Tuning an antibody against Bacillus subtilis YkvR

A tyrosine flanked by two glutamates on the same strand marks this site on YkvR, an uncharacterized protein from Bacillus subtilis. Nothing was assayed: all structures and binding outcomes here are a model's predictions.

Target sequence: MKTLRLNNVTLEMAAYQEESEPKRKIAFTLNVTSETYHDIAVLLYEKTFNVEVPERDLAFRGEMTNYSTSLTNLYEPGAVSEFYIEITEIDKNADS

Starting antibody Fv: VH: QITLKESGPTLVKPTQTLTLTCTFSGFSLTTVGMGVSWIRQPPGKALEWLASIYWNDDKKYNPSLKSRLTVTKDTSKNQVVLTMTNMDPVDTATYYCARADEFVIDYWGQGTLVTVSS VL: DIQMTQSPSSLSTSVGDRVTITCRASQDIDDNLAWYQQKPGKAPKLLIYDATTLQSGVASRFSGSGSGTDFTFTISSLQPEDVATYFCQQYLTLPLTFGQGTKLEIK

The predicted pose of the binder on its target:
Amino acid sequence: MKTLRLNNVTLEMAAYQEESEPKRKIAFTLNVTSETYHDIAVLLYEKTFNVEVPERDLAFRGEMTNYSTSLTNLYEPGAVSEFYIEITEIDKNADS
Amino acid sequence: QITLKESGPTLVKPTQTLTLTCTFSGFSLTTVGMGVSWIRQPPGKALEWLASIYWNDDKKYNPSLKSRLTVTKDTSKNQVVLTMTNMDPVDTATYYCARADEFVIDYWGQGTLVTVSS
Amino acid sequence: DIQMTQSPSSLSTSVGDRVTITCRASQDIDDNLAWYQQKPGKAPKLLIYDATTLQSGVASRFSGSGSGTDFTFTISSLQPEDVATYFCQQYLTLPLTFGQGTKLEIK
């Protein structure tokens, strides 16, 4: 598993892929439990991130451009939901 | 049981457009993380990834071929279609469709040989 | 693009022998590596993913090891049905890239 930091929050990715064209993008999955769900959901609600993947020597400012999750019932103890996320690098000096 | 099958023409003339259909069963492109990839193998050469399409309609293309490739899906029919324009004899290969489970290609079709010649 | 180089390109050995095939990535791919078996005239079959994880339903004589740039695929005791071409594939970065394959034959 690879370590991910989003806005200084450390996460462990279950799966990970990169692409660099047309823009730098990472795609990854997180295994989310009933105990971690709230903190992860609050974090992802920020929508834009300082992204670091130390094992890849990768750092950039990005926006979440894709987000999907199984609608697994996390109310049950021990249940795990998979979150699929893509974060794309934000263009420098864009008018936003 | 997961199966995939490629169908389409086996002989194409140079400059024509190739259209291949992948029909699959045992999984759905409504499932988070599921995708279909197209891969080809020229005779005696390494496999080459062409394109992938995912459940959320995200499409990925090999940059070296992107201008010639289009991939689409019909989730209700369990089908994915690859279109490749301006075929050339060097494009002669066995073409495979395969399931992508997130980033791992785990089940392959039998492949179909496409020959491009005059 | 990440190039995948396999060694050897072909191998001929006896039933019961230990078989070792190597795969080298041109860049660090962590553990994002799969091994496939393709028997003549058949679809490729996934044997190993994440460098070391055996796919469900795959015989335990197959194994994988390595991370980073150097990976090894092993058949602990070669069986007659293992005659095939074996190839590695990286999936850390797009485009996805494959090794050229290793043809395995029985003496």
């Amino acid at each position: 598993m690879k370590t991910l930091r989003l806005n200084n929050v450390t996460l462990e990715m279950a799966a990970y892929q990169e692409e660099s064209e047309p823009k730098r993008k990472i795609a990854f999955t997180l295994n989310v439990t009933s105990e971690t769900y709230h903190d992860i959901a609050v974090l992802l609600y920020e929508k834009t991130f300082n992204v670091e993947v130390p094992e890849r020597d990768l750092a950039f400012r990005g926006e979440m451009t894709n987000y999907s999750t199984s609608l697994t019932n996390l109310y049950e103890p021990g249940a795990v939901s998979e979150f699929y996320i893509e974060i794309t690098e934000i263009d420098k000096n864009a008018d936003s | 049981q997961i199966t995939l099958k490629e169908s389409g023409p086996t002989l194409v003339k140079p400059t024509q457009t190739l259209t291949l259909t992948c029909t699959f069963s045992g999984f759905s492109l409504t499932t988070v993380g599921m995708g279909v990839s197209w891969i080809r193998q020229p005779p005696g050469k390494a496999l080459e990834w062409l394109a992938s399409i995912y459940w959320n309609d995200d499409k990925k293309y090999n940059p070296s071929l992107k201008s010639r490739l289009t991939v689409t899906k019909d989730t209700s029919k369990n089908q994915v279609v690859l279109t490749m324009t301006n075929m050339d004899p060097v494009d002669t290969a066995t073409y495979y469709c395969a399931r992508a489970d997130e980033f791992v290609i785990d089940y392959w079709g039998q492949g179909t040989l496409v020959t491009v010649s005059s | 693009d990440i190039q995948m180089t396999q060694s050897p390109s072909s191998l001929s050995t006896s039933v019961g022998d230990r078989v070792t095939i190597t795969c080298r990535a041109s860049q660090d791919i962590d553990d994002n590596l799969a091994w496939y078996q393709q028997k003549p005239g058949k679809a490729p079959k996934l044997l190993i993913y994440d460098a070391t994880t055996l796919q469900s339903g795959v015989a335990s004589r197959f194994s994988g090891s390595g991370s980073g740039t150097d990976f090894t695929f092993t058949i602990s005791s070669l069986q007659p049905e293992d005659v095939a071409t074996y190839f590695c594939q990286q999936y850390l970065t797009l485009p996805l890239t494959f090794g050229q394959g290793t043809k395995l034959e029985i003496k």

Numbering is sequential along each chain. Antibody residues carry VH or VL, and unmarked residues are the target's. That tyrosine, Tyr84, initially lay against VH Trp55 and VH Phe103, while CDR-L3 formed backbone hydrogen bonds with Glu18. Each mutant was built on and compared with the baseline, the best design so far.

Mutant 1. VH V104I enlarged a CDR-H3 residue with no lasting target contact. Given this mutation, the variant was expected to equal the baseline in binding, and it was not kept. Isoleucine also made no stable contact, and VL Asn32 lost its hydrogen bonds to Lys2 and Tyr16 without evident cost.

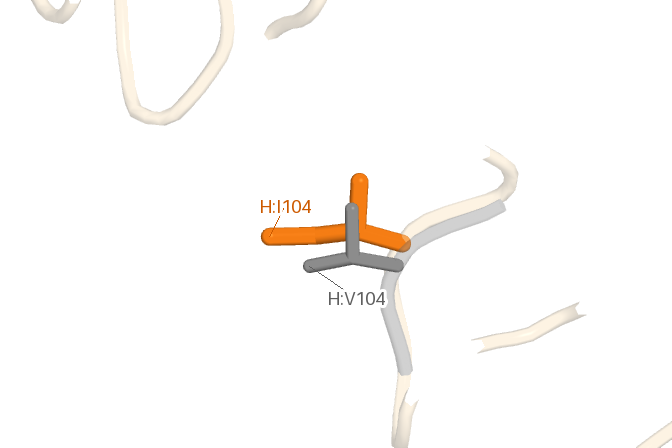
VH V104I, old side chain gray and new orange, with no target residue (blue in close-ups) near enough to draw. Dashes in these pictures mark polar contacts in a single prediction; the text follows the consensus of the predictions, so the two can differ.

Mutant 2. VH K60R replaced a CDR-H2 lysine that paired with Glu19 near the like-charged Lys25. In simulations, it was predicted to bind as favorably as the baseline, which stayed. Arginine bridged Glu19 and Glu86 and hydrogen-bonded to Gln17 and Tyr84, but Lys25 remained close and VL Asn32 lost its hydrogen bonds, perhaps offsetting the gains.

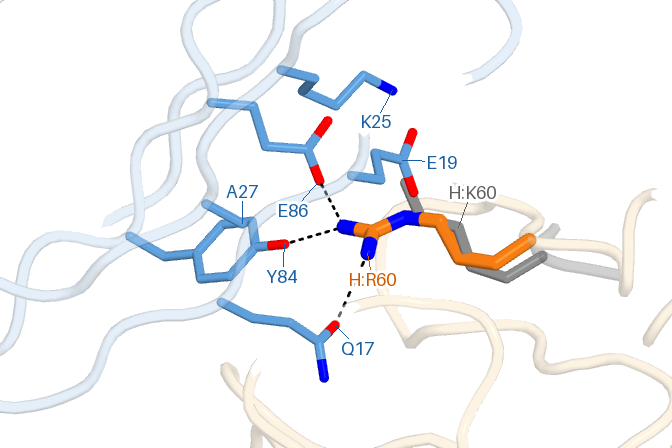
VH K60R with Gln17, Glu19, Lys25, Tyr84 and Glu86.

Mutant 3. VH N56H/K60E/F103L with VL L92E changed the respective partners of Asn66, Glu19, the Ala15/Ala27/Tyr84 patch and Tyr16. Per the model, this probably lowered affinity greatly, and it was dropped. No reliable pose emerged. Placing an acid beside Glu19 and losing hydrophobic packing were plausible causes.

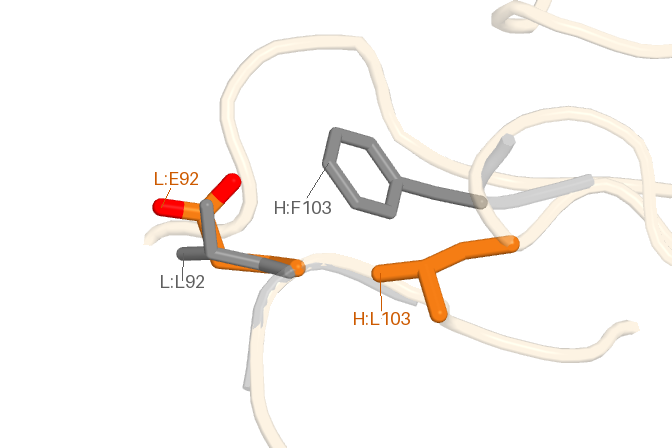
VH F103L and VL L92E, the old binder overlaid on the new pose, with no target residue in range.

Mutant 4. VH D58N neutralized a CDR-H2 aspartate close to Glu86. Put simply, it was predicted to make the binder stick more tightly, and it became the baseline. Asparagine hydrogen-bonded to Glu86, probably turning repulsion into attraction with almost no change in size.

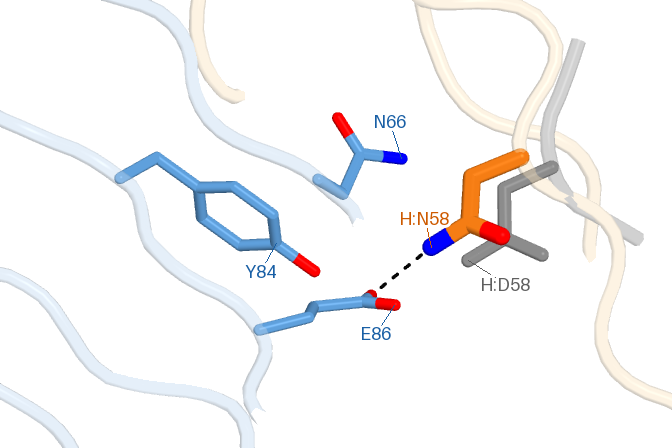
VH D58N with Asn66, Tyr84 and Glu86.

Mutant 5. VH N58Y with VL Y91Q/L92Y altered that Glu86 partner and two CDR-L3 residues whose backbones held Gln17 and Glu18. Given these mutations, binding was expected to fall far short of the baseline, which remained. The pose was uncertain, though the bulky new tyrosines may have fitted poorly.

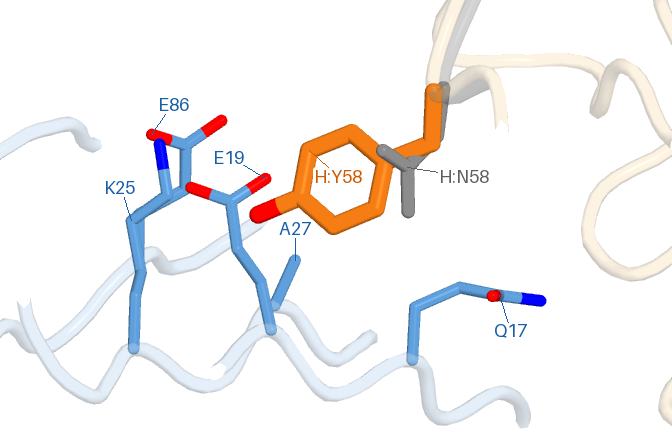
VH N58Y near Glu19, Lys25 and Glu86, the old binder overlaid on the new pose.

Mutant 6. VL T93Y enlarged a CDR-L3 threonine that only grazed Glu18. In simulations, it was predicted to bind less favorably than the baseline and was discarded. Tyrosine lay against Glu18 and Glu19 and hydrogen-bonded to Ser20, while Asn66 switched partners from VH Asn56 to VH Asn58. These contacts did not explain the decline.

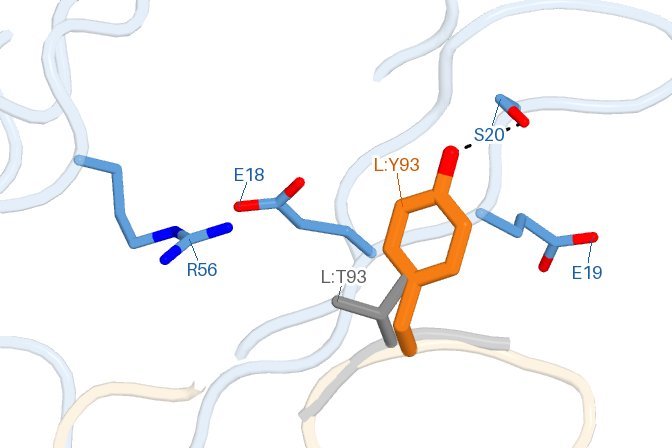
VL T93Y with Glu18, Glu19, Ser20 and Arg56.

Mutant 7. VH N56S/N58E/F103Q with VL Y91H changed residues contacting Asn66, Glu86, the Ala15 patch and Gln17. Per the model, affinity probably fell sharply, so the baseline stood. The binder could not be placed with confidence. An acid near Glu86 and the loss of the CDR-H3 ring were likely liabilities.

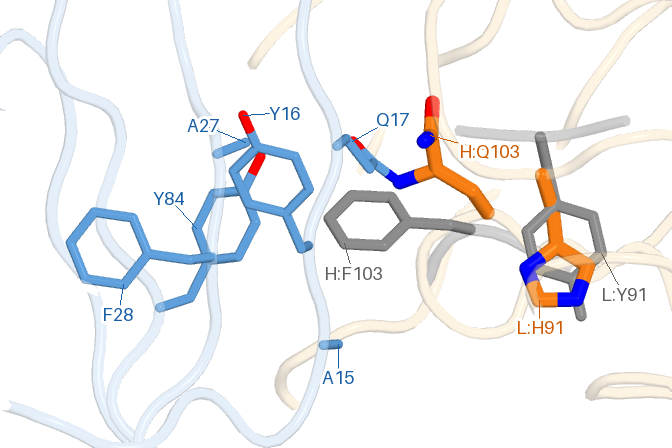
VH F103Q and VL Y91H with Ala15, Tyr16, Gln17, Ala27 and Tyr84.

Mutant 8. VH W55F/N58D/K60R changed the CDR-H2 ring resting on Ser68 and Tyr84, plus both partners of Glu86. Put simply, the binder was predicted to stick just as before, and the set was not kept. Phenylalanine preserved the packing, aspartate paired with Lys25 but faced Glu86 again, and arginine bridged Glu19 and Glu86. The other two mutations may have compensated for the returning acid.

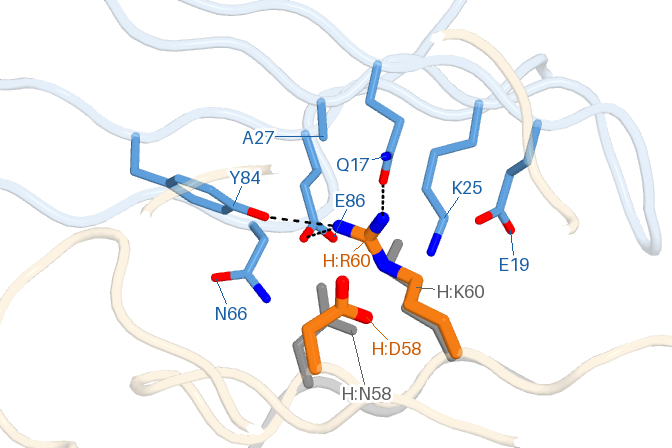
VH K60R/N58D with Gln17, Glu19, Lys25, Tyr84 and Glu86.

Mutant 9. VH W55F with VL N32E/T93V changed the same ring, a CDR-L1 residue brushing Lys2 and Tyr16, and the threonine beside Glu18. Given these mutations, the variant was expected to far surpass the baseline in binding, and it took over. Phenylalanine retained Ser68 and Tyr84, glutamate formed a salt bridge with Lys2, and valine skimmed Glu18 and Arg56. This mutant alone could not apportion the credit.

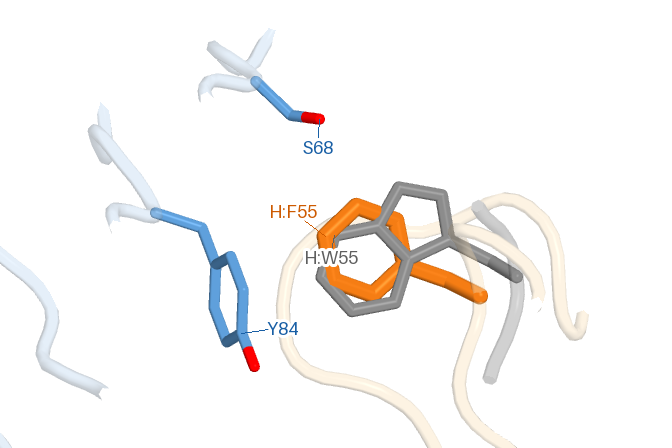
VH W55F with Ser68 and Tyr84.

Mutant 10. VH V32S/N56L/N58S replaced a CDR-H1 valine against Thr69, Ser70 and Glu82, and two asparagines that between them bonded to Asn66 and Glu86. In simulations, its computed binding was less favorable than the baseline's, and it was set aside. The serines hydrogen-bonded to Glu82 and Glu86, and leucine covered Asn66 through Ser68 and Tyr84. Losing the valine's packing and the Asn66 hydrogen bonds may have outweighed this.

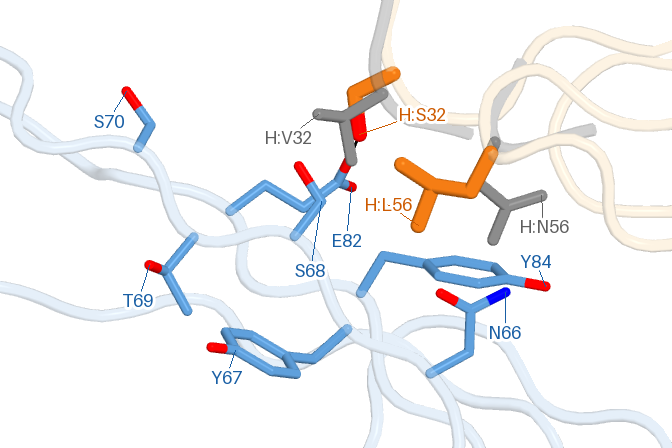
VH N56L/V32S with Asn66, Ser68, Thr69, Glu82 and Tyr84.

Mutant 11. VL E32N reverted the glutamate paired with Lys2. Per the model, this probably did not alter affinity, and glutamate stayed. Asparagine scarcely reached Lys2 and Tyr16, and VL Asp31 also lost its Lys2 bridge. The gain in mutant 9 therefore probably came from VH W55F, VL T93V or both.

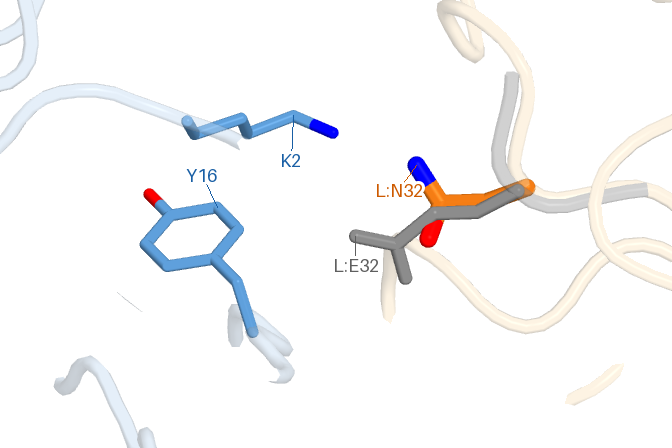
VL E32N with Lys2 and Tyr16.

Mutant 12. VH G35Q/A100S/E102R with VL L94W changed two noncontacting residues, a CDR-H3 acid near Glu82, and a leucine against Gln17 and Glu19. Put simply, the binder was predicted to stick less tightly, and it was dropped. Arginine paired with Glu82 and tryptophan added a Gln17 hydrogen bond, but VH Lys60 lost its Glu19 packing and Glu86 bridge. Added bulk may have disturbed neighboring contacts.

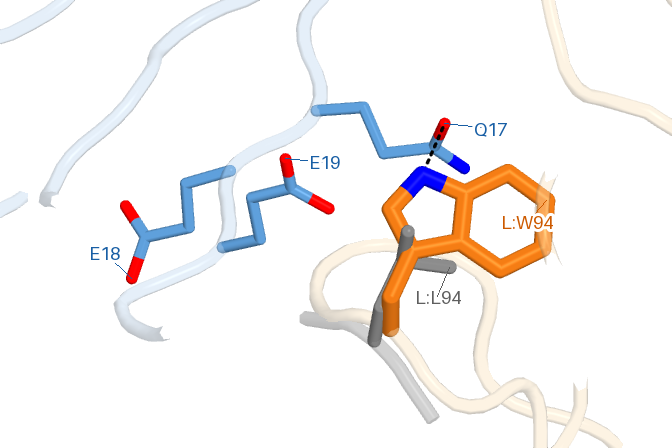
VL L94W with Gln17, Glu18 and Glu19.

Mutant 13. VH V32L/K60R/E102R with VL I29V changed the valine on Thr69, the lysine bridging Glu19 and Glu86, the acid near Glu82, and a noncontacting CDR-L1 residue. Given these, binding was expected to surpass the baseline slightly, and all were carried forward. Leucine additionally reached Ser68 and Tyr84, VH Arg60 kept both bridges, VH Arg102 paired with Glu82, and VL Asp30 gained a bridge to Arg56. Broader packing and better charge matching may both have contributed.

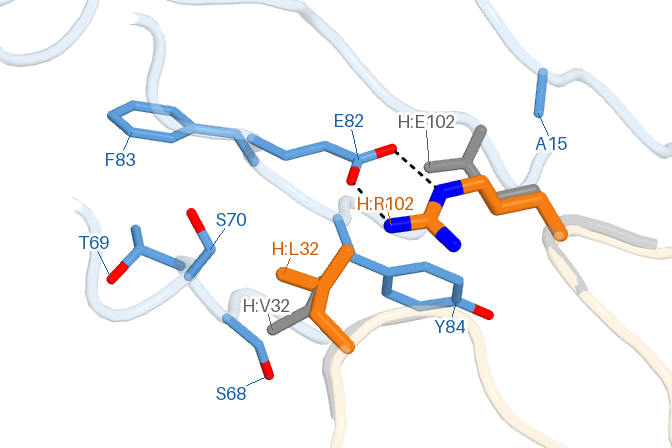
VH V32L/E102R with Ser68, Thr69, Ser70, Glu82 and Tyr84.

Mutant 14. VH L32V/F55W/N56R/R102S reverted two residues lying on Ser68 and Tyr84 and replaced partners of Asn66 and Glu82. In simulations, it was predicted to bind less favorably than the baseline, which held. Valine covered less surface, tryptophan and arginine contacted Ser68, and serine hydrogen-bonded to Glu82. Losing the Glu82 salt bridge and the Asn66 hydrogen bonds plausibly contributed.

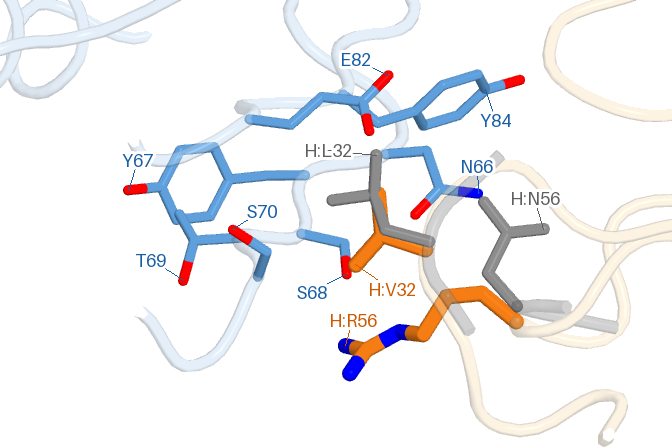
VH L32V/N56R with Asn66, Ser68, Thr69, Glu82 and Tyr84.

Mutant 15. VH F55T/N56L with VL L92Y/L94Y replaced the ring on Tyr84, an Asn66 partner, and the leucines lining Tyr16 through Glu19. Per the model, affinity probably dropped steeply, and nothing was kept. No dependable pose was found. Removing one ring while crowding CDR-L3 with others may have spoiled the fit.

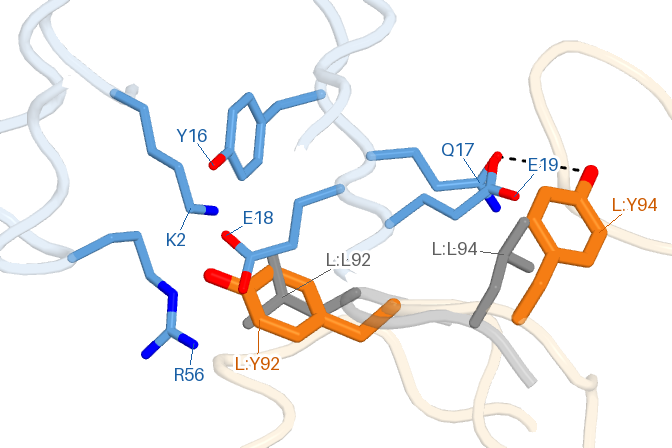
VL L92Y/L94Y with Tyr16, Gln17, Glu18, Glu19 and Arg56.

Mutant 16. VL E32N again removed a salt bridge to Lys2, now from the newer baseline. Put simply, the binder was predicted to stick as before, so glutamate remained. Asparagine hydrogen-bonded to Lys2 and the Tyr16 backbone while VL Asp31 bridged Lys2, suggesting that this lysine's partners were interchangeable.

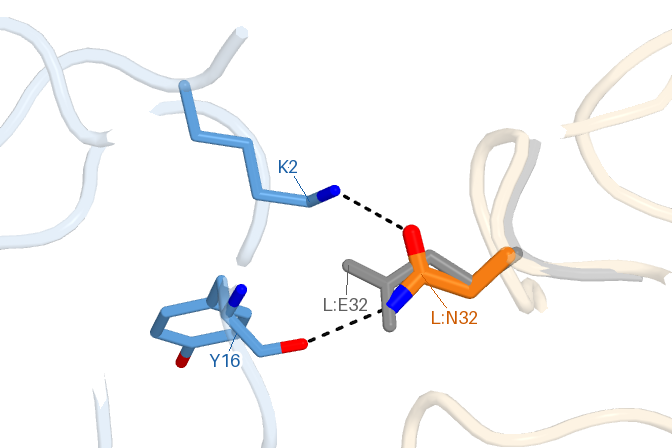
VL E32N beside Lys2 and Tyr16.

Mutant 17. VH L32I/R60H/F103I changed two residues touching Tyr84 and the arginine bridging Glu19 and Glu86. Given these mutations, the variant was expected to fall far short of the baseline in binding, and it was discarded. Neither isoleucine reached Tyr84, VH Ile103 touched only Gln17, and histidine offered just a hydrogen bond to Glu19. Lost packing and lost salt bridges probably both mattered.

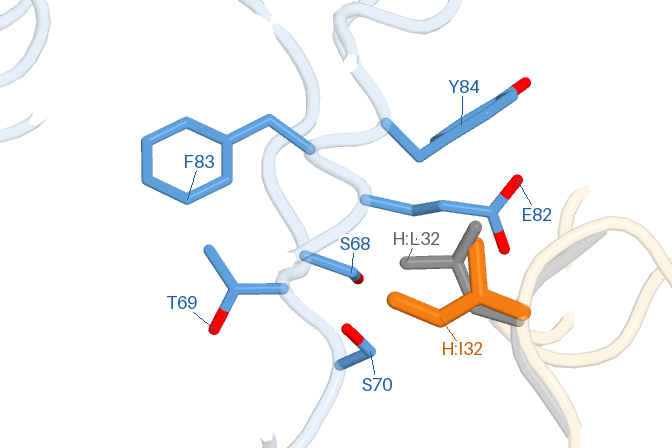
VH L32I with Ser68, Thr69, Ser70, Glu82 and Tyr84.

Mutant 18. VH L32R/F55Q/N56T with VL L94R replaced two hydrophobic contacts of Tyr84, an Asn66 partner, and the leucine on Gln17 and Glu19. In simulations, its computed binding was far less favorable than the baseline's, and it was not kept. VH Arg32 and VH Gln55 hydrogen-bonded to Ser68 but left Tyr84, threonine held Asn66, and VL Arg94 bridged Glu19. The new polar bonds apparently could not replace hydrophobic packing.

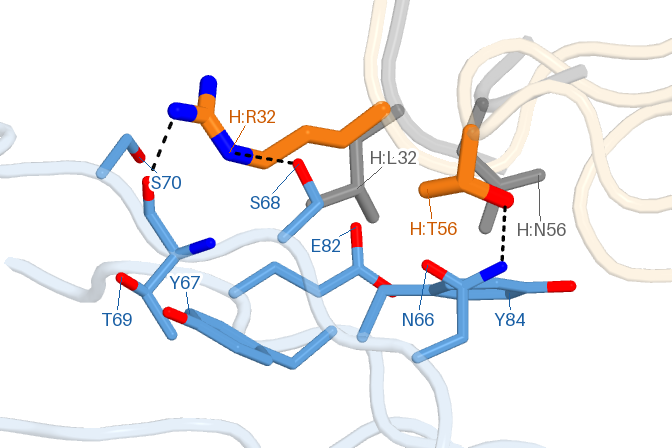
VH L32R/N56T with Asn66, Ser68, Thr69, Ser70 and Tyr84.

The best design was mutant 13, predicted to bind far better than the start. It carried VH V32L/W55F/D58N/K60R/E102R and VL I29V/N32E/T93V.

Final sequence: VH: QITLKESGPTLVKPTQTLTLTCTFSGFSLTTLGMGVSWIRQPPGKALEWLASIYFNDNKRYNPSLKSRLTVTKDTSKNQVVLTMTNMDPVDTATYYCARADRFVIDYWGQGTLVTVSS VL: DIQMTQSPSSLSTSVGDRVTITCRASQDVDDELAWYQQKPGKAPKLLIYDATTLQSGVASRFSGSGSGTDFTFTISSLQPEDVATYFCQQYLVLPLTFGQGTKLEIK

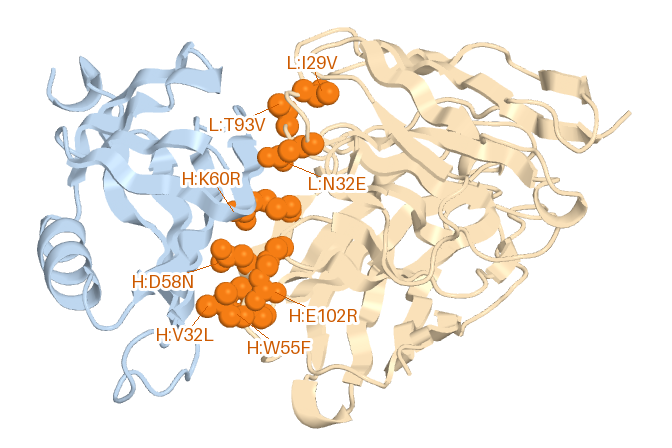
The final complex, target pale blue and binder pale orange, with side chains that differ from the start as orange spheres.

Against this target, the predictions favored hydrophobic cover around Tyr84 from VH Leu32, VH Phe55 and VH Phe103. Beside it they favored neutral amides at VH 56 and VH 58 for Asn66 and Glu86, and positive side chains at VH 60 and VH 102 for Glu19, Glu86 and Glu82, with lysine and arginine about equal at VH 60. In CDR-L3 they favored leucines at VL 92 and VL 94, their backbones bonded to Glu18, around a small residue at VL 93. Acidic CDR-L1 residues suited Lys2 and Arg56, although VL 32 accepted glutamate or asparagine.

Single mutations argued against aspartate at VH 58 and tyrosine at VL 93. Less directly, combined mutations argued against replacing VH Phe103 or VH Asn56, making VH 32 or VH 55 polar, and putting bulky or charged residues in place of the CDR-L3 leucines.